# Side-chain swaps in a nanobody directed at a Streptomyces DUF5753 protein

The starting design was a nanobody (VHH) modelled against a helical surface and an adjoining strand of a DUF5753 domain-containing protein from Streptomyces.

Target sequence: MELEAQARLIEEYAGQIVPGLVQTEDYARALFEKFDPKATLNEIEELVTARMSRQALLSADPPPDVSLILDEAVLQRSFGGPAVMRAQLARLVDLTLTPTTVVQVLPFEHGGTCFGRGNADVDDPRKGRSSGL

Starting nanobody: QVQLQESGGGLVQAGGSLRLTCALSERIDNLFAVGWFRQPPGKEREFVASLFWYVDITHYTDSVKGRFTISRDNAENTLYLQMNSLKTEDTAVYYCAAISLGSPLRRNDYDYWGQGTQVTVSS

Folding the sequences together gives this model.
């Protein structure tokens, strides 16, 4: 049931891929194609459409407060090639320009590693850490 | 602890150009974002331009888009603001600012600030 008097807070952590709530269409398509290689083109487009439809949450009245915590690996894993990735990262930056969104990036030296800069989080996004497929 | 030092301000005629320089004590690629803000006379400080180092994504406030260009030189640890087609309303103290990788990124909530450099555009 609807809770109109209550502000909503959306908090997401992502270790490997951009959270689905803030994915661009082309980024989402690239992910579905990579992680579901047996899907037909029509099935991929249905998944993309469903992913984009869920993002209507961000346009609620009042809009939710959004807090995204991303491992640095999320910024470095490229899906769909350089242009798709650049557009996806630009979307994340655009979101930080709103008063209700904060993005925090956990550097490799603070993430799941004990070593200096450059080490990736060793968790495999395909083995049960929900990356949103 | 990032220290920032602006330079390159001065007096310029409307329609002219000026390049601001910001020297940083930290490598730019160790930062999440760097940017330029300005404070016009008698007004609050306002956003001008930002650069997110990872993929050189830039943002500009609408009033400067197409006229100003933010850029960087990693070898010199330097951030630039090229200001073309200057207008009298661009008169302000200009500040460079930075936010460390790992800090929460919120609109206009930068961690480190320079001392500012005056830009005066005469008609």
């Amino acid at each position: 049931m609807e809770l109109e008097a209550q502000a909503r807070l959306i908090e997401e952590y992502a270790g490997q891929i951009v959270p689905g709530l803030v994915q661009t269409e082309d980024y989402a398509r690239a992910l579905f194609e990579k992680f579901d290689p047996k899907a037909t083109l029509n099935e991929i487009e249905e998944l993309v459409t469903a992913r984009m439809s869920r993002q209507a949450l961000l346009s609620a009245d009042p809009p939710p407060d959004v807090s995204l915590i991303l491992d640095e690996a999320v910024l470095q894993r490229s899906f769909g090639g350089p242009a798709v990735m650049r557009a996806q990262l630009a979307r994340l930056v655009d979101l930080t320009l709103t008063p209700t969104t904060v993005v925090q990036v956990l550097p490799f030296e603070h993430g799941g590693t004990c070593f200096g800069r450059g080490n990736a989080d060793v968790d495999d996004p395909r083995k049960g850490r929900s990356s949103g497929l | 602890q990032v220290q920032l030092q602006e330079s390159g301000g001065g007096l310029v005629q409307a329609g002219g150009s000026l390049r601001l320089t910001c020297a940083l004590s930290e490598r730019i690629d160790n930062l999440f974002a760097v940017g330029w803000f300005r404070q016009p006379p008698g007004k609050e400080r306002e956003f001008v331009a930002s650069l997110f180092w990872y993929v050189d994504i830039t943002h500009y406030t609408d009033s400067v888009k197409g006229r100003f260009t933010i850029s960087r030189d990693n070898a010199e640890n330097t951030l630039y603001l090229q200001m073309n087609s200057l207008k009298t309303e661009d008169t302000a103290v200009y500040y460079c600012a930075a936010i460390s990788l790992g800090s929460p990124l919120r609109r206009n909530d930068y961690d480190y600030w320079g001392q500012g450099t005056q830009v005066t555009v005469s008609s």

Numbering is sequential along each chain and follows no antibody scheme. The binder's CDR2 covered the helices, with Phe52, Tyr54, Val55, Ile57 and His59 spread over a patch that included target Leu75, Leu89, Val93 and Leu97. CDR3 followed the strand, making backbone hydrogen bonds to target Val103 and Val105, while Phe32 of CDR1 also rested on Val105.

All structures and outcomes here were computed, and none was tested experimentally. Each round modified the reference, meaning the best design so far, and was compared with it.

## 1. I57G and R107I

In a word, the prediction for I57G with R107I was worse. Binder Ile57 had covered target Leu89, Ala90 and Val93, while binder Arg107 had touched Leu97 and formed a backbone hydrogen bond with Thr96. The variant could not be placed reliably. Glycine may have left the helix uncovered, but the swaps were not tested separately.

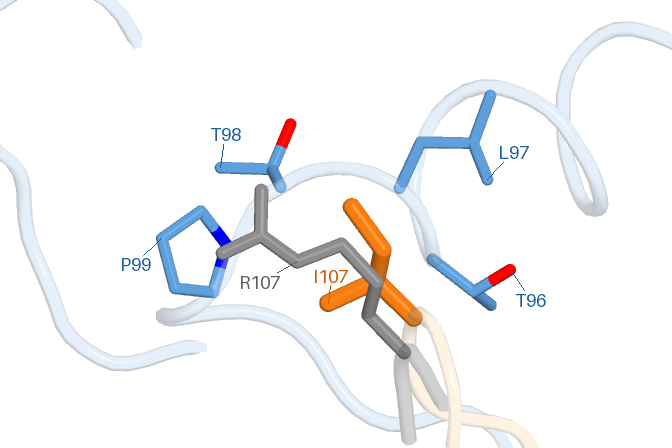
R107I is shown with the old side chain in gray, the new one in orange, and target Thr96, Leu97, Thr98 and Pro99 in blue. Throughout, dashed lines are the polar contacts of just the one model drawn; a bond that most other predictions lack is treated as absent in the text.

## 2. F32L, I57P and L105I

Once F32L, I57P and L105I were in the sequence, predicted affinity was lower. The original side chains had met target Val105, the helix around Ala90, and Thr96, respectively. No dependable pose emerged. Proline restricts the backbone and could have distorted CDR2, although the other swaps may have contributed.

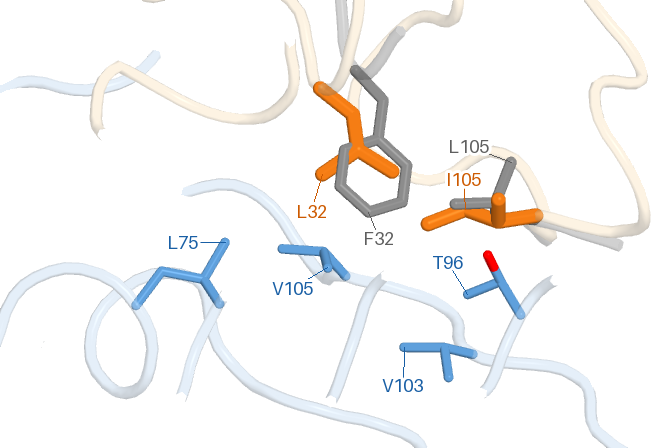
L105I and F32L appear beside target Leu75, Thr96, Val103 and Val105.

## 3. H59W, L101Q and R106I

Given H59W, L101Q and R106I, the nanobody was expected to bind worse. Its His59 had hydrogen-bonded to target Asp94, its Leu101 had lain against Val105 and Pro107, and its Arg106 had touched Val102. The new contacts were uncertain. Crowding by tryptophan and a polar glutamine on a nonpolar patch were both plausible costs.

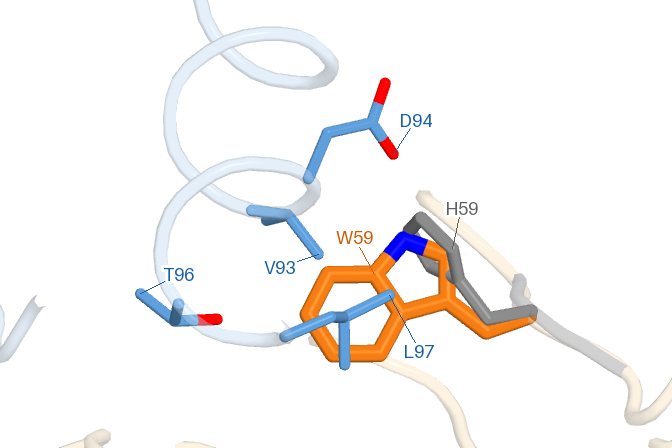
H59W, with the variant laid onto the earlier design's pose, is drawn near target Val93, Asp94, Thr96 and Leu97.

## 4. L101R and S103P

For L101R with S103P, the computed verdict was an impaired binder. Arginine brought charge to a position facing target Val105 and Pro107, and proline replaced a serine that had only grazed target Val103 and Gln104. Either might have disturbed the pairing of CDR3 with the strand, but the modelled complex was too uncertain to tell.

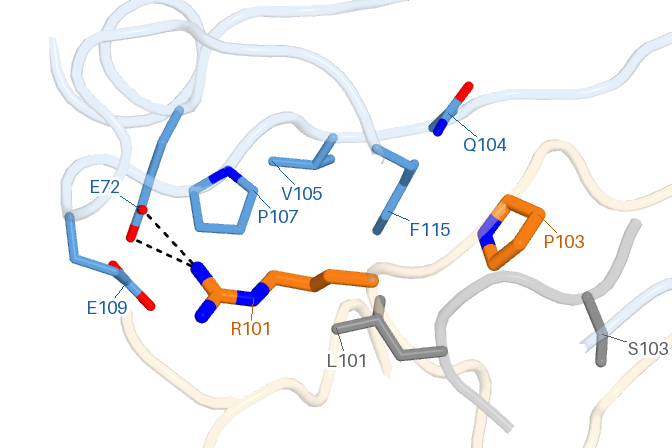
L101R and S103P are shown with target Glu72, Gln104, Val105 and Pro107.

## 5. L105I

Following L105I, the complex was predicted to be more stable. Like leucine, binder Ile105 touched target Thr96 and made a backbone hydrogen bond with Val103, but it also packed against Val103. Branching closer to the backbone apparently fitted this spot better. The variant became the reference.

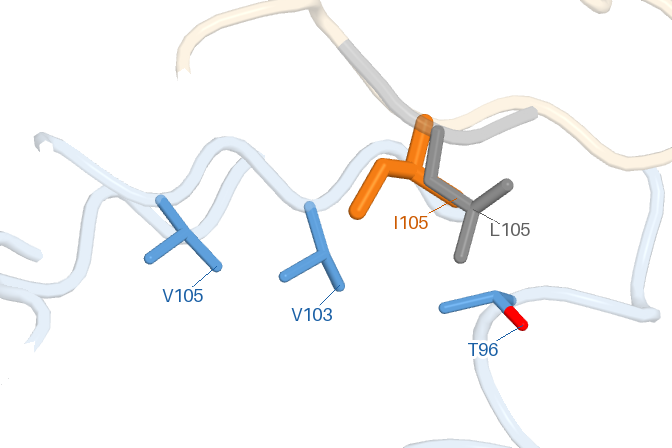
L105I is drawn among target Thr96, Val103 and Val105.

## 6. V55R

Put briefly, the forecast for V55R was far worse. Binder Val55 had leaned on target Leu89, with its backbone hydrogen-bonded to Arg86. The variant had no trustworthy placement. A positive charge beside the target's own arginine was a likely liability.

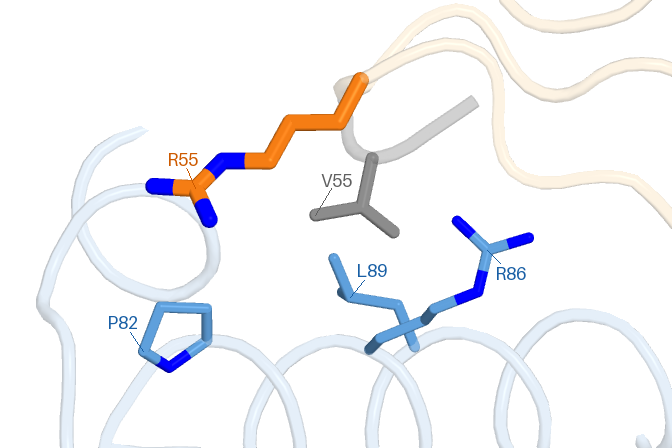
V55R appears near target Pro82, Arg86 and Leu89.

## 7. L101M

With L101M in place, predicted affinity was essentially unchanged. Methionine contacted target Val105 and Pro107 just as leucine had, suggesting that this patch accepted more than one hydrophobic shape. The reference kept Leu101.

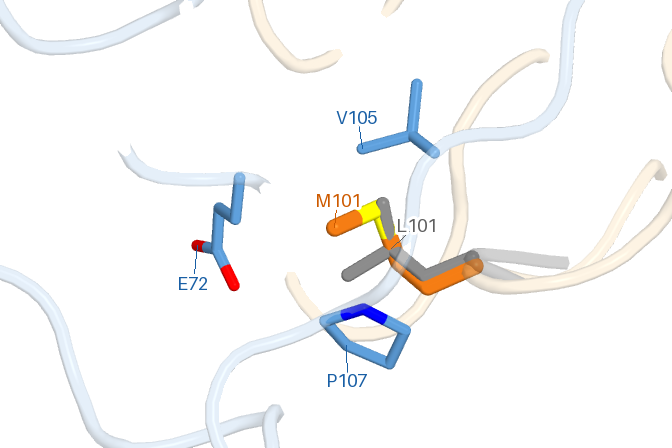
L101M is shown beside target Glu72, Val105 and Pro107.

## 8. G102W

A nanobody carrying G102W was predicted to bind less well. The backbone of binder Gly102 had hydrogen-bonded to target Gln104 and Val105. Such a close approach probably left little room for an indole ring, though no reliable structure of the variant confirmed this.

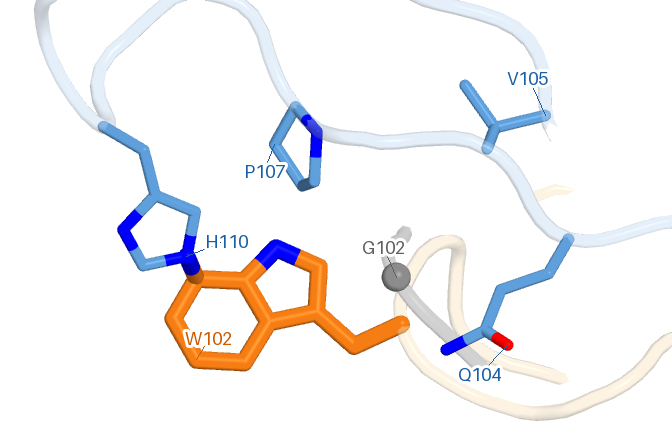
G102W is drawn with target Gln104, Val105, Pro107 and His110.

## 9. Y54I, L101F and N108G

The modelled verdict on Y54I, L101F and N108G together was weaker binding. In the reference, binder Tyr54 hydrogen-bonded to target Glu72 and lay against Leu75 and Gln76. Binder Leu101 covered target Val105 and Pro107, whereas binder Asn108 had no consistent partner. The variant's position was unresolved, so contacts could not identify the cause.

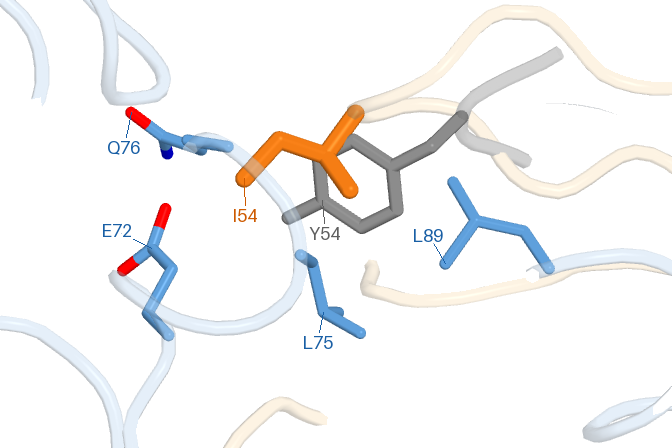
Y54I appears with target Glu72, Leu75, Gln76 and Leu89.

## 10. F52L and V55Y

After F52L and V55Y, the computed complex was less stable. Binder Leu52 still touched target Val93, and Tyr55 added target Met85 to the contacts valine had made. However, the nanobody shifted, and its His59 lost contact with target Leu97. That movement may have outweighed the added packing.

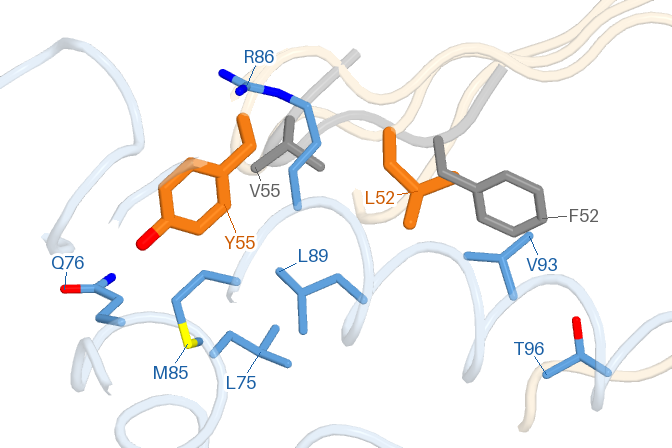
V55Y and F52L are shown near target Met85, Arg86, Leu89 and Val93.

## 11. Y54L

The one-word prediction for Y54L was neutral. Leucine only brushed target Leu75, giving up the tyrosine's hydrogen bond to Glu72 and its packing against Glu72 and Gln76. Those interactions seemingly contributed little net benefit in this design. The reference retained Tyr54.

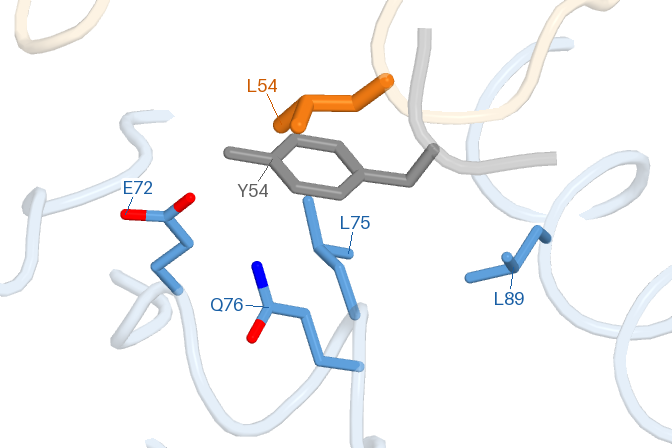
Y54L is drawn beside target Glu72, Leu75, Gln76 and Leu89.

## 12. F52L

Once F52L alone was introduced, predicted affinity was much lower. Binder Phe52 had rested on target Val93, and the leucine variant found no convincing pose. This reference may have depended on the larger ring to seat CDR2 on the helix.

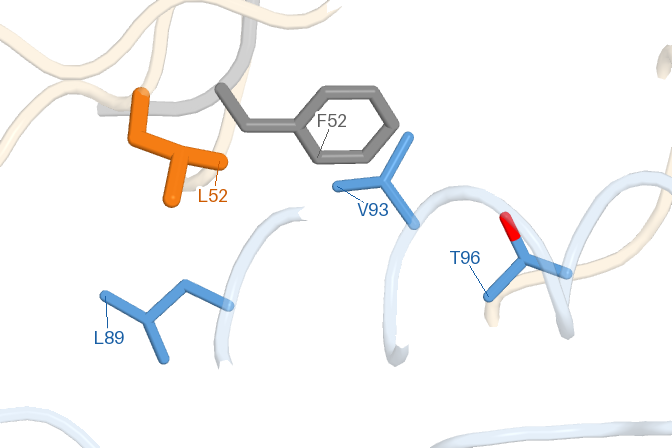
F52L appears with target Leu89, Val93 and Thr96.

## 13. A33L, V55Y and N108G

Given A33L, V55Y and N108G, the nanobody was expected to bind far better. Where valine had packed only against target Leu89, Tyr55 also covered Pro82, Met85 and Arg86, keeping the backbone hydrogen bond to Arg86. Binder positions 33 and 108 had lacked steady contacts; now Leu33 lightly touched target Val93, and Gly108 formed a backbone hydrogen bond with Thr96.

Elsewhere, binder Tyr54 gained a hydrogen bond to target Gln76 and contact with Leu89, while binder His59 lost target Leu97. Broader aromatic packing and a more flexible CDR3 may both have helped, but no swap could be credited alone. All three were carried forward.

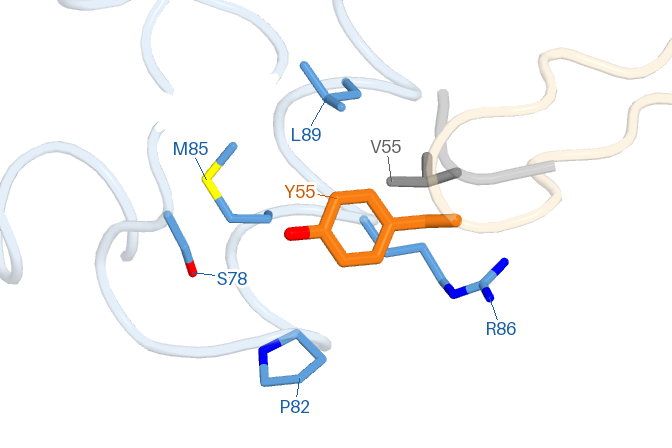
V55Y is shown among target Ser78, Pro82, Met85, Arg86 and Leu89.

## 14. F32Y, G102S and P104Y

For F32Y, G102S and P104Y, the predicted verdict was a severely impaired binder. Its Phe32 had contacted target Thr96 and Val105, its Gly102 had bonded to the strand, and its Pro104 had rested on Gln104. The new arrangement was uncertain. Replacing both glycine and proline could have altered the loop shape needed for backbone pairing.

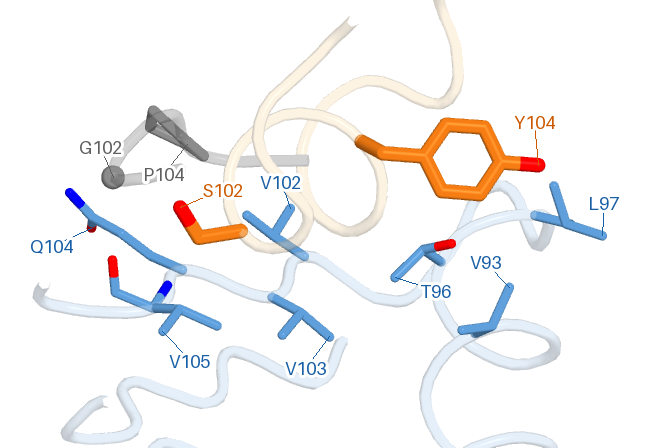
P104Y and G102S, with the variant superimposed on the earlier design's pose, appear near target Val102, Val103, Gln104 and Val105.

## 15. Y54E

Following Y54E, the modelled complex was far less stable. Glutamate kept only the contact with target Leu89, losing the tyrosine's hydrogen bonds to Glu72 and Gln76 and its packing against Leu75 and Gln76. Since leucine had been tolerated here earlier, a negative charge near target Glu72 seemed a likelier cause than loss of the ring.

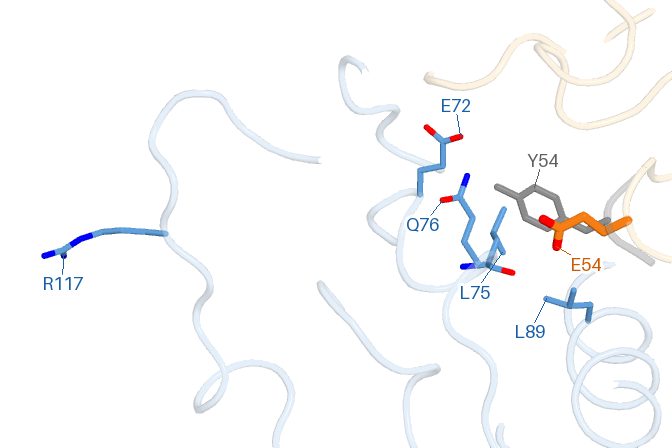
Y54E is drawn with target Glu72, Leu75, Gln76, Leu89 and Arg117.

## 16. F52L

Summed up in a word, the prediction for F52L on this reference was neutral. Binder Phe52 now reached target Leu75, Leu89 and Val93, and leucine kept Leu89 and Val93. Binder Tyr54 exchanged packing against target Leu89 for Glu72. The swaps from round 13 had apparently made the interface less dependent on this ring than in round 12. Phe52 stayed in the reference.

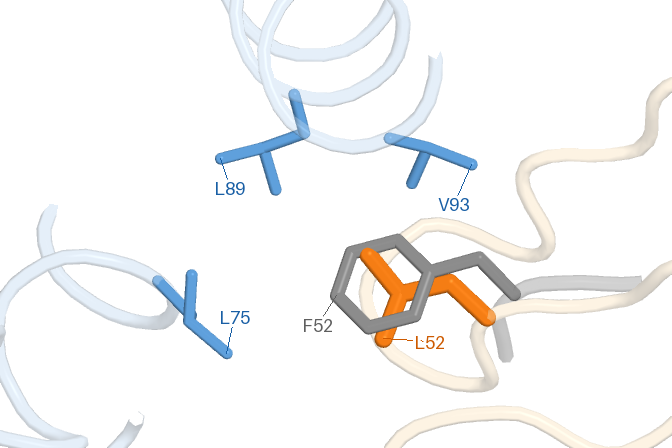
F52L is shown beside target Leu75, Leu89 and Val93.

## 17. Y55I and R107I

With Y55I and R107I in the sequence, expected affinity fell sharply. Binder Tyr55 had spanned the target helix from Pro82 to Leu89, while binder Arg107 had touched Pro99 and made backbone hydrogen bonds with Thr96 and Thr98. No credible pose was obtained. Isoleucine may have been too short at position 55, too constraining at 107, or both.

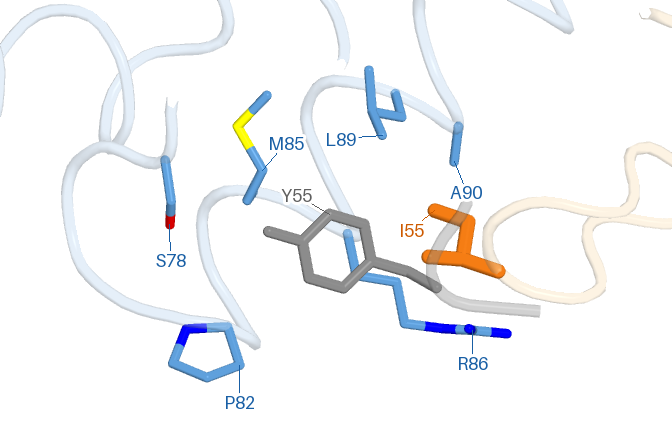
Y55I appears near target Pro82, Met85, Arg86, Leu89 and Ala90.

## 18. Y54I and L101F

On receiving Y54I and L101F, the nanobody was predicted to bind far better. Its Ile54 packed against target Gln76 and Leu89 without the tyrosine's hydrogen bonds, and its Phe101 kept Val105 and Pro107 while reaching Glu72. Binder Phe32, Leu33 and framework Phe47 gained contacts with target Val103, Thr96 and Leu97, respectively, suggesting a closer overall fit. Both swaps were kept.

This variant differed from that of round 9 only by A33L and V55Y, so the contrasting outcomes traced to one or both of those swaps.

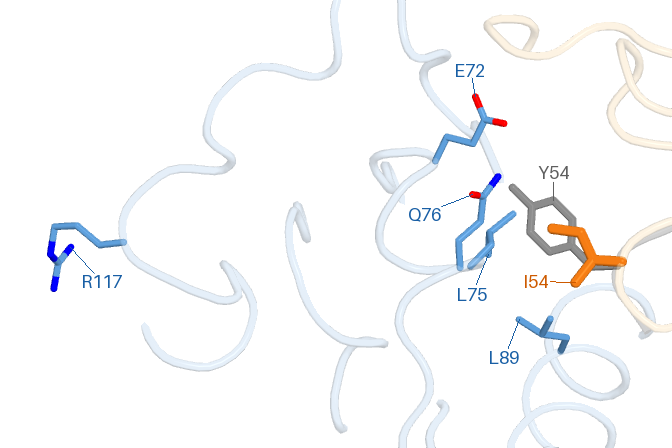
Y54I is drawn among target Glu72, Leu75, Gln76, Leu89 and Arg117.

## The resulting design and the target's preferences

The round 18 design was the best overall, with far better predicted binding than the start and a confidently modelled interface. It carried A33L, Y54I, V55Y, L101F, L105I and N108G.

Final nanobody: QVQLQESGGGLVQAGGSLRLTCALSERIDNLFLVGWFRQPPGKEREFVASLFWIYDITHYTDSVKGRFTISRDNAENTLYLQMNSLKTEDTAVYYCAAISFGSPIRRGDYDYWGQGTQVTVSS

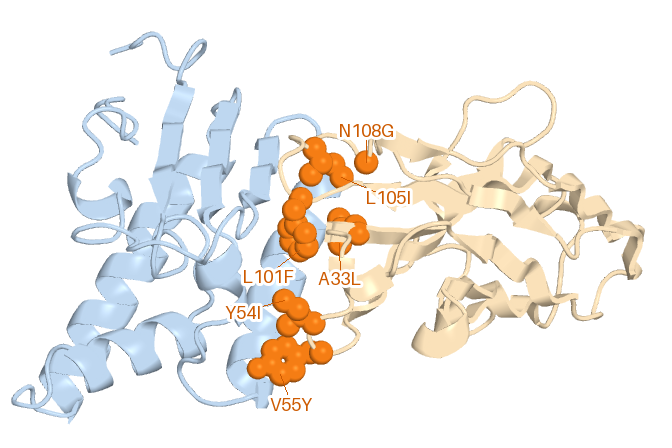
The whole final complex is shown with the target in pale blue, the binder in pale orange, and side chains that differ from the start as orange spheres.

On the target's helices, the predictions favored broad hydrophobic coverage around Leu89 and Val93. The binder supplied it with aromatic residues at 52 and 55 and aliphatic ones at 33, 54 and 57, while its His59 hydrogen-bonded to target Asp94. Along the strand, they favored a large hydrophobic residue at binder position 101 and isoleucine at 105, with backbone hydrogen bonds from binder Gly102, Ile105, Arg107 and Gly108.

The predictions disfavored glutamate at binder position 54, arginine at 55 and tryptophan at 102. Glycine or proline at 57, polar residues at 101, serine at 102 and isoleucine at 107 also fared poorly, though only tested alongside other swaps. Because a swap's value could depend on the rest of the binder, the favored approach was to judge hydrophobic side chains in combination while preserving the backbone pairing of CDR3.